Scientist: The target is a bacterial cupin type-2 domain-containing protein, with this sequence: MSVPDSFEPHLRGKTLAPPGSDLVLAEWEADGSPDGSLVYQAPLHRHGDDEAWYVLEGTLAVRIGDEEVEVPAGGAAIVPGGLAHTFWNPRAEPARYLLVMGAKTNALINAIHAAADQSPEAMRLLFERHDAELLE

The starting minibinder is: SPPEEVEVKIWFEKEKAEKEADDVIKQIRKQGIEIVKAELDKKKGLLTLIVLAPEGQEVKVVLDNFAFKYLIRRDGDKLVSQRIGFYI

Co-folded model of the target and the binder:
Amino acid sequence: MSVPDSFEPHLRGKTLAPPGSDLVLAEWEADGSPDGSLVYQAPLHRHGDDEAWYVLEGTLAVRIGDEEVEVPAGGAAIVPGGLAHTFWNPRAEPARYLLVMGAKTNALINAIHAAADQSPEAMRLLFERHDAELLE
Amino acid sequence: SPPEEVEVKIWFEKEKAEKEADDVIKQIRKQGIEIVKAELDKKKGLLTLIVLAPEGQEVKVVLDNFAFKYLIRRDGDKLVSQRIGFYI
């Protein structure tokens, strides 16, 4: 028997998205960049849902509109809906973080991961179908 | 699990595909992953690879300053690749 949909005792590497919930949690990891080159974890985009990061280990950089912040372990950032955003790991060591997002954003992520056609044109259409906009 | 042949499809901007496909192949080999076959369709911007990898292998690629990750997972009788870790 599986654990109820609302509970996950070990979230690392997983997504908790109960049916009907507006709120979704995921714990993921961003590899560092050993040579210091900038490597984005997402394209610059926006959507109506709020999105937030709580950093568990390492550091994340987040662009929120026109501002950039570096978020250390124990820190957090929230992008209010409608603002352009992206994020990356600005350090050589890995970062582990809790992602808090809306159900529509989670559906977009699932669609990206399931898509057979992952061409740039197809990705733009997937964002549009999920009420999101690719900006770069 | 023992390594099997697995197809990995990697998409590029069409005009960049020829120059960037070689770099991607080098990145994958640097991870210790054997590439059995590679075919580039420049008109589609699609690199199709056959790699030798076990279930659970992650194949990591940096392309145009973006991180891409492909998870090798079991789907029925064969292994498949699924792109994860991009556009989140």
């Amino acid at each position: 028997m599986s654990v109820p949909d609302s509970f996950e005792p070990h979230l690392r590497g997983k997504t908790l998205a109960p049916p009907g919930s507006d709120l979704v949690l995921a714990e993921w990891e961003a590899d560092g960049s050993p040579d210091g080159s900038l490597v984005y974890q997402a394209p610059l985009h926006r959507h109506g849902d709020d999105e937030a990061w709580y950093v568990l280990e390492g550091t994340l950089a987040v662009r929120i509109g026109d501002e950039e912040v570096e978020v250390p372990a124990g820190g957090a950032a929230i992008v209010p809906g409608g603002l352009a955003h992206t994020f990356w790991n600005p350090r050589a060591e890995p970062a582990r973080y809790l992602l808090v997002m809306g159900a529509k954003t989670n559906a977009l992520i699932n669609a990206i991961h399931a898509a057979a056609d992952q061409s740039p044109e197809a990705m733009r259409l997937l964002f549009e179908r999920h009420d999101a906009e690719l900006l770069e | 699990s023992p390594p099997e042949e697995v197809e990995v499809k990697i998409w590029f901007e069409k005009e960049k595909a020829e120059k960037e496909a070689d770099d991607v192949i080098k990145q994958i080999r640097k991870q210790g992953i054997e590439i059995v076959k590679a075919e580039l369709d420049k008109k589609k911007g699609l690199l199709t690879l056959i790699v030798l990898a076990p279930e659970g292998q992650e194949v990591k690629v940096v392309l145009d300053n973006f991180a891409f990750k492909y998870l090798i997972r079991r789907d029925g009788d064969k292994l498949v690749s699924q792109r994860i870790g991009f556009y989140i």

Colleague: All the structures and binding changes here are computational predictions, not experimental observations.

Scientist: The first round puts N65L+R83W+Y87Q into the binder. What happens?

Colleague: It ranks far worse. Originally, binder N65 hydrogen-bonds to the backbone of target L38 and Y40, R83 rests against target Q118, and Y87 only grazes the surface. The variant has no reliable predicted placement, so I can't single out a culprit.

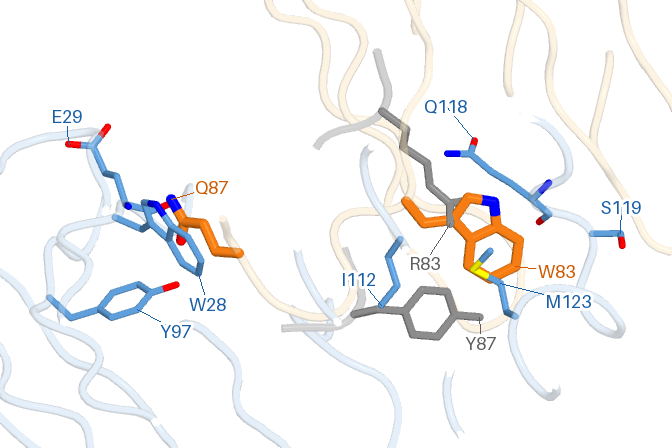
Y87Q and R83W, laid onto the earlier pose near target W28, Y97, I112 and Q118, with old side chains gray, new ones orange and target residues blue. The close-ups each come from a single predicted structure, whose polar contacts are dashed; the text counts only contacts that most of the models share.

Scientist: From the start again, what about W11N+G85K?

Colleague: Computed binding drops sharply. W11, on the binder's first strand, lies against target D117, Q118 and S119, while loop residue G85 brushes target Q41 and H113. Losing the broad indole or crowding that loop could hurt, but the new complex is too uncertain to tell.

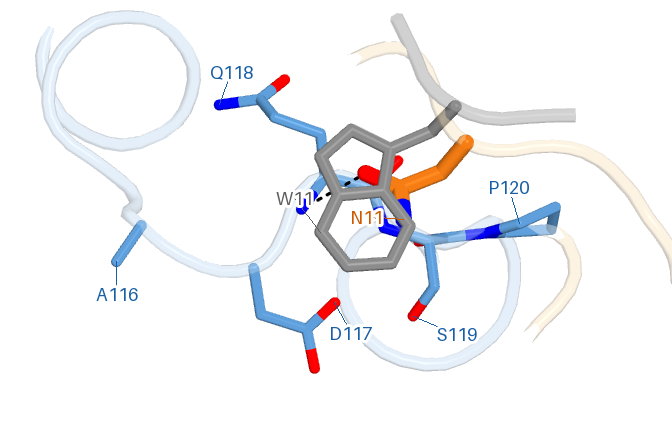
W11N beside target residues A116 to P120.

Scientist: And N65Y alone?

Colleague: It is a much poorer predicted binder, with no dependable pose. The small asparagine amide reaches the backbone of target L38. Tyrosine may fit this binder loop badly with its present neighbours, though there are no new contacts to confirm that.

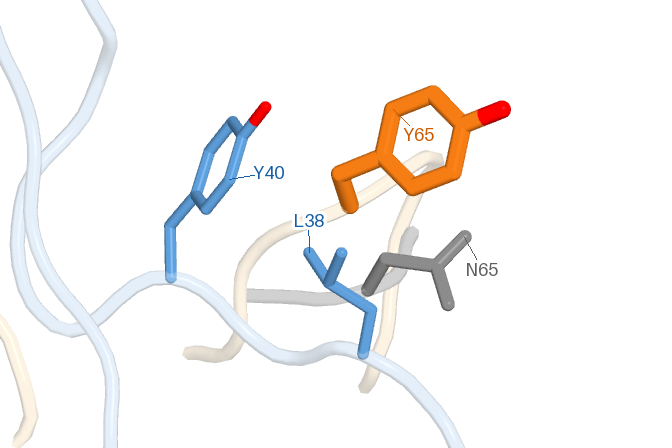
N65Y near target L38 and Y40.

Scientist: How does V62I do, on the fourth strand?

Colleague: It ranks about the same. Valine touches target V39, and the longer isoleucine also reaches target P34, but binder N65 loses its hydrogen bond to target L38. Those effects may cancel. The start remains the parent sequence, the one each round builds on.

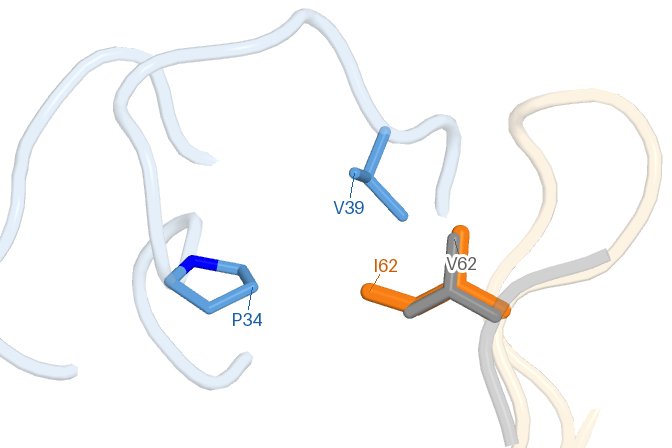
V62I with target P34 and V39.

Scientist: What does K60V+F86Y do?

Colleague: Computed binding goes down a long way. Binder K60 forms a salt bridge with target D31, whereas valine makes no lasting contact. Binder K69 takes over the bridge, but binder E58 comes close to the same negative charge, and N65 lets go of target L38. Either ring at 86 meets target P43. I suspect the disturbance around D31, although the substitutions aren't separated.

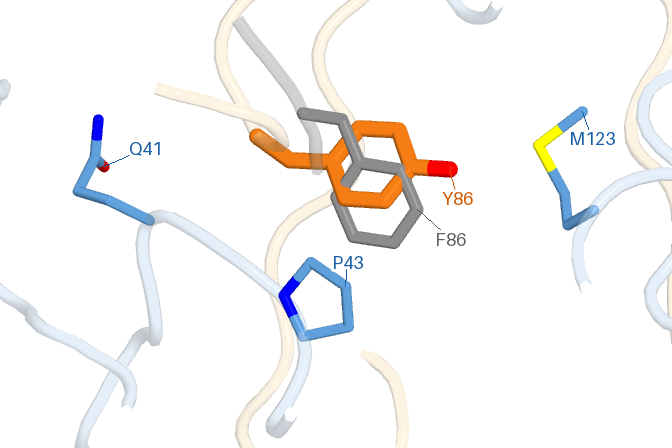
F86Y near target Q41, P43 and M123.

Scientist: And N65G+Y87W, both in loops?

Colleague: That ranks worse. Glycine keeps the main-chain bond to target Y40 but loses the one to L38. Tryptophan reaches much more than tyrosine does, touching target W28, A42, H45, F87, I109 and I112 and hydrogen-bonding to E51. Meanwhile binder I88 comes off target I109, so the big ring may gain its contacts at a neighbour's expense.

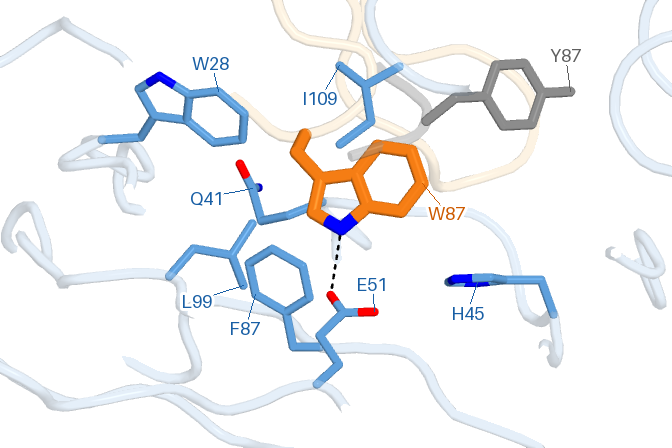
Y87W among target W28, H45, E51, F87 and I109, with the old binder laid onto the new pose.

Scientist: How about W11H+F66W?

Colleague: It ranks far worse. F66, on the binder's fifth strand, sits against target Y40, A42 and P43. Tryptophan may crowd that patch, while histidine at 11 offers less surface to the target's D117 to S119 loop. Both are guesses, since the variant can't be placed with confidence.

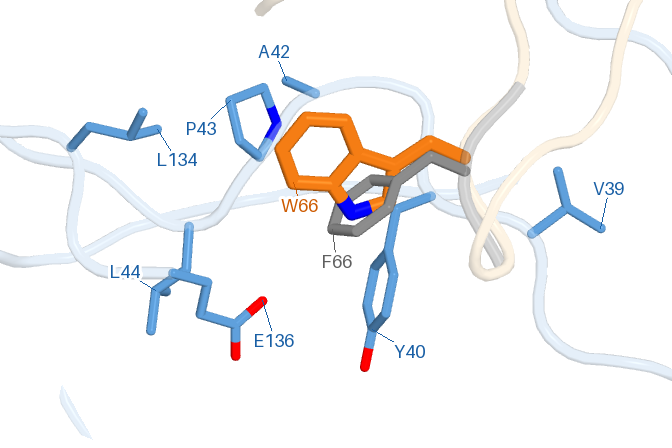
F66W near target V39, Y40, A42 and P43.

Scientist: What comes of D23E+N65G+I88V?

Colleague: Computed binding is essentially unchanged, and the parent sequence stays. Binder position 23 is in a helix, out of contact, and glycine again gives up the bond to target L38. At the binder's tip, isoleucine contacts target I109, whereas valine settles among H45, H47, L108, I109 and F127. A gain there could be offsetting a loss at 65.

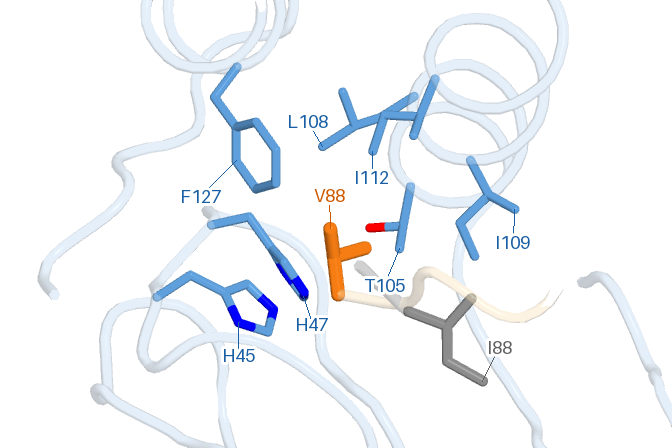
I88V among target H45, H47, L108, I109 and F127.

Scientist: And the pairing F66I+I88V?

Colleague: It is a far better predicted binder and becomes the parent sequence. Binder I66 keeps only target P43 of phenylalanine's partners, V88 touches target I109 as isoleucine does, and binder E13 moves near the like-charged target E121. These contacts don't explain the gain. Smaller hydrophobic side chains may seat more easily, but the credit belongs to the pair.

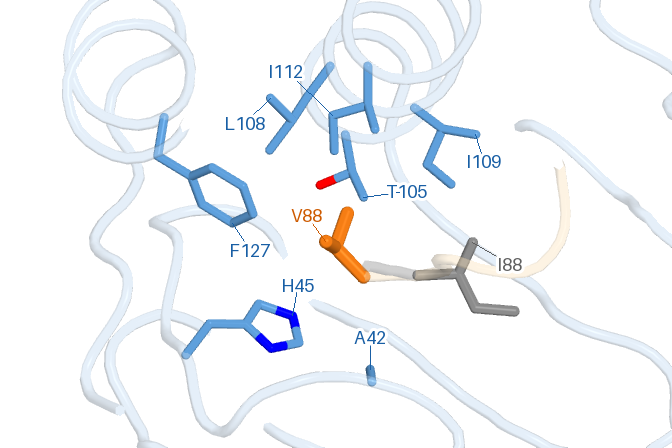
I88V with target H45, L108, I109 and I112.

Scientist: On that background, what does V36L do?

Colleague: The ranking holds level. This position on the binder's second strand has no persistent contact with the target as valine or leucine, so the extra carbon presumably adds nothing to the interface. Valine stays.

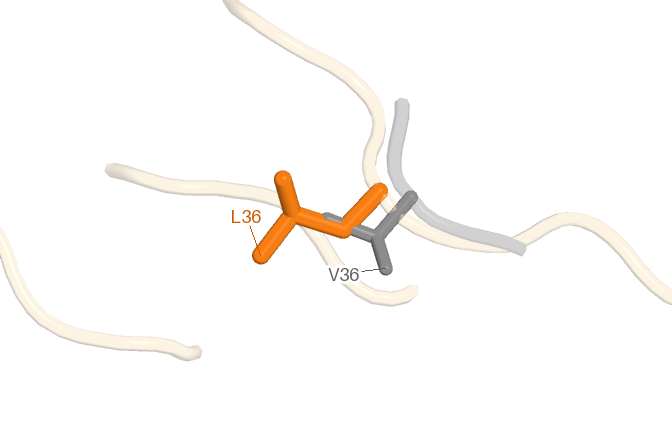
V36L, with no target residue close enough to draw.

Scientist: What about K60N+N65F+I66V?

Colleague: It ranks about the same and isn't kept. Binder position 60 loses its salt bridge to target D31, and binder K69 supplies one. F65 keeps asparagine's main-chain bond and contact with target Y40, so an aromatic ring is tolerable in this setting. V66 touches target A42 as well as P43. New hydrogen bonds to target Q118 and H113 may help balance any loss.

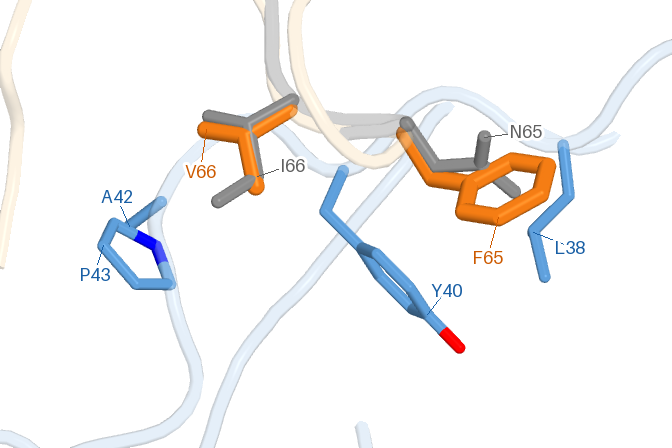
I66V and N65F beside target L38, Y40, A42 and P43.

Scientist: And E13A?

Colleague: Computed binding hardly moves, so E13 stays. This binder loop glutamate touches target P120 and forms a salt bridge with R124, but also lies near the target's negative E121. Alanine removes attraction and repulsion together and only skims P120, which may explain the even trade.

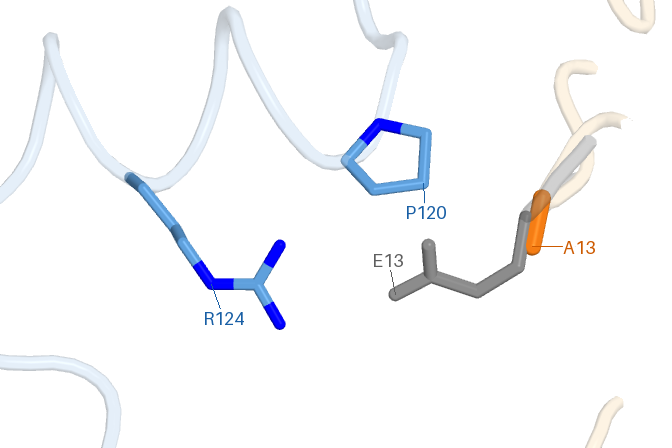
E13A near target P120 and R124.

Scientist: How does R83F fare, on the sixth strand?

Colleague: Computed binding goes up, and F83 joins the parent sequence. Arginine leans on target Q118 alone, while phenylalanine also reaches I112 on a target helix. A nonpolar ring plausibly suits that isoleucine better than a charged group does. Binder I66 also picks up target Y40 and A42.

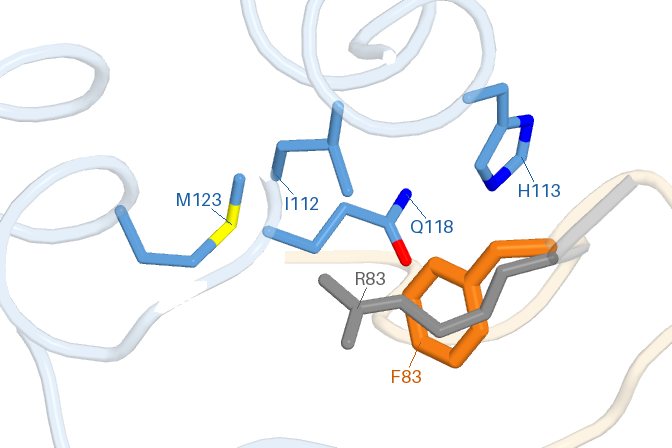
R83F with target I112, H113, Q118 and M123.

Scientist: What happens with W11K+Y70H+Y87H?

Colleague: It ranks far worse. Binder K11 gains a salt bridge to target D117 but abandons tryptophan's contacts with Q118 and S119. Position 70 loses a faint touch on target Q118. In the parent sequence, Y87 now lies against target W28, I109 and H113; histidine retains only W28, adding a main-chain bond to Q41. The new polar interactions apparently don't repay the lost packing.

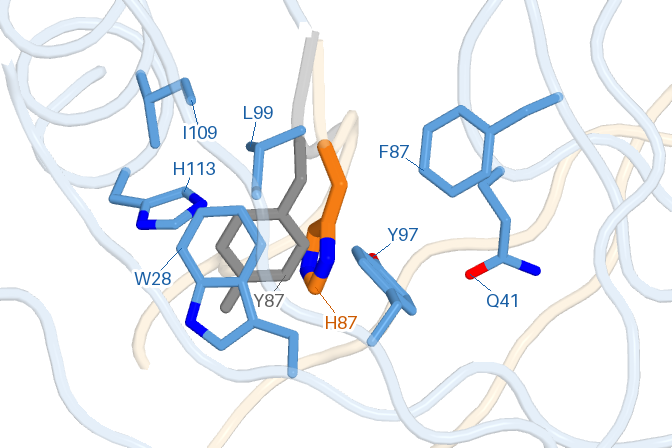
Y87H among target W28, Q41, I109 and H113.

Scientist: And L63I+F68Y+Y87P?

Colleague: That ranks better, and all three substitutions enter the parent sequence. Binder strand positions 63 and 68 have no stable target contact before or after. Proline at 87 keeps target W28 and trades I109 and H113 for target Q41 and F87, while binder F83 gains H113. Its rigid ring may hold the tail in a useful shape, though the other two could contribute through the binder's fold.

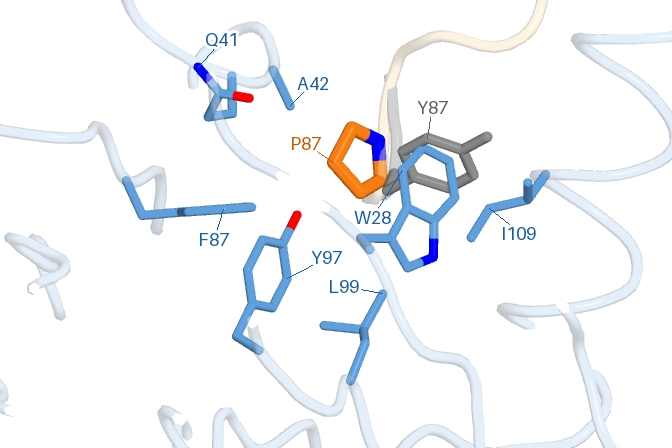
Y87P near target W28, Q41, F87 and I109.

Scientist: What does F86E+V88M do to that tail?

Colleague: It makes a poorer predicted binder. Binder F86 spans target P43 and I112, whereas glutamate leaves both for W28. Methionine retains valine's packing partners and adds target T105, but the main-chain hydrogen bonds to target H45 and H47 disappear. Either a charge in place of the ring or a longer terminal side chain could be responsible.

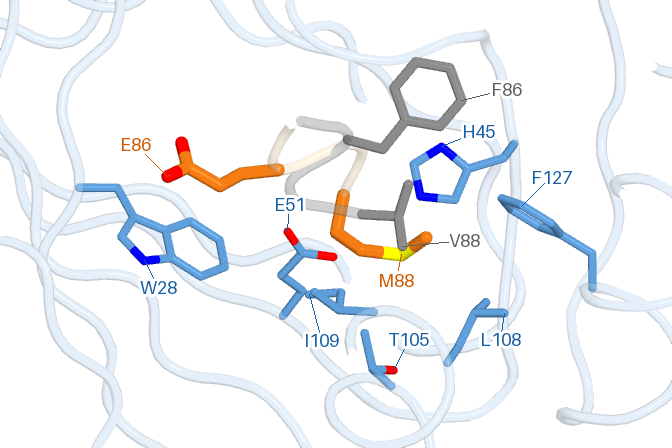
V88M and F86E with target W28, H45, T105, I109 and F127.

Scientist: How about F83R+P87L?

Colleague: Computed binding falls steeply. Arginine hydrogen-bonds to target Q118 but gives up I112 and H113, consistent with the earlier preference for phenylalanine. Leucine exchanges target Q41 for Y97, and binder V88 loses its bond to target H45. Both substitutions may carry a cost.

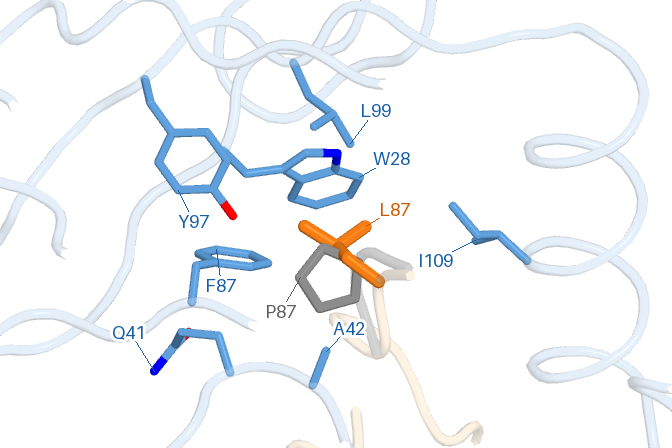
P87L beside target W28, Q41, F87 and Y97.

Scientist: And K69G+F83Y+V88A?

Colleague: It ranks far worse. Alanine at 88 holds none of valine's contacts, probably being too small for the hollow by target L108, I109 and F127. Binder Y83 keeps target I112 and Q118 but not H113. Binder K69 only brushes target E29, yet glycine could loosen its strand. Their separate shares are unknown.

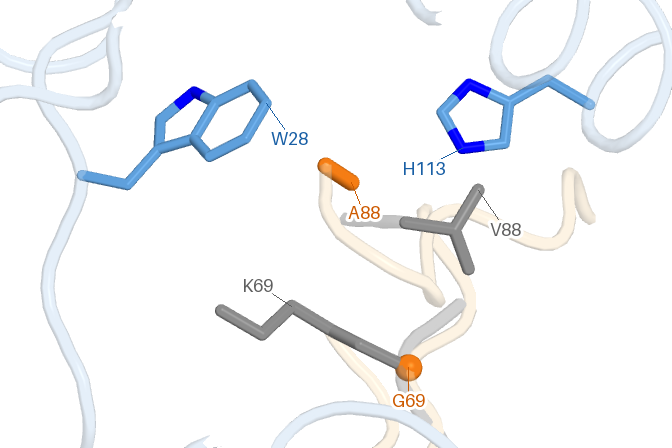
V88A and K69G with target W28 and H113, the old binder laid onto the new pose.

Scientist: What about E13K+G85D?

Colleague: Computed binding stays about level, and neither is kept. Lysine loses the salt bridge to target R124 and the closeness of a like charge at target E136, again perhaps an even trade. Binder D85 bonds to target H113 through its main chain just as glycine does, an interaction that needs no particular side chain.

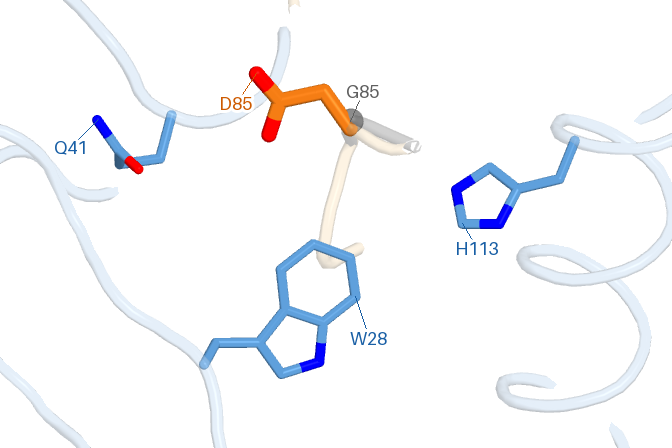
G85D near target W28, Q41 and H113.

Scientist: Which design ranks best overall?

Colleague: The one carrying L63I+I88V+F66I+F68Y+R83F+Y87P. It ranks far better than the start, and its interface is predicted with confidence: SPPEEVEVKIWFEKEKAEKEADDVIKQIRKQGIEIVKAELDKKKGLLTLIVLAPEGQEVKVVIDNIAYKYLIRRDGDKLVSQFIGFPV

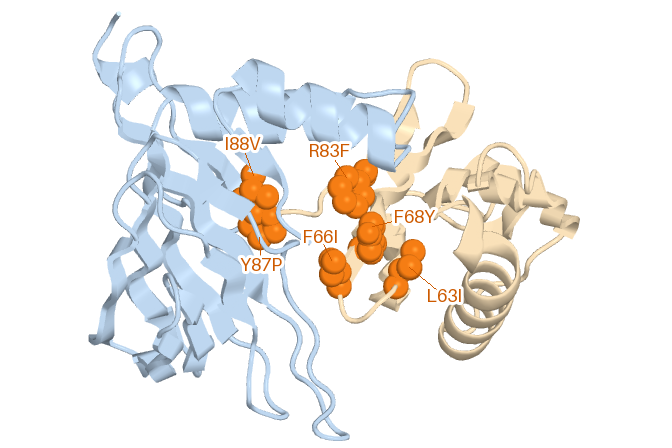
The whole final complex, target pale blue and binder pale orange, with side chains that differ from the start as orange spheres.

Scientist: So what does this target want from a binder?

Colleague: The predictions favor a compact, nonpolar tail. Binder V88 fits against target H45, L108, I109 and F127, with its main chain bonded to H45 and H47. Binder P87 meets target W28, Q41 and F87, and binder F86 covers target P43 and I112. Phenylalanine at 83, against target I112, H113 and Q118, is the one improvement shown by a lone substitution.

Elsewhere, they favor a modest branched side chain at binder 66 against target A42 and P43, flanked by main-chain bonds from binder 65 and 67 to target Y40. The best design also retains the broad ring of W11 on the target's D117 to S119 loop, V62 on target V39, and a lysine paired with target D31. Binder positions 13 and 36 tolerate the changes tried.

The predictions argue against tyrosine at 65 in the starting sequence and, less firmly because the substitutions come in groups, against replacing W11, enlarging 66, putting a charge at 86, or making 88 as small as alanine or as long as methionine. Side chains that fit while leaving their neighbours' contacts intact seem to matter more than ones that simply touch more of the target.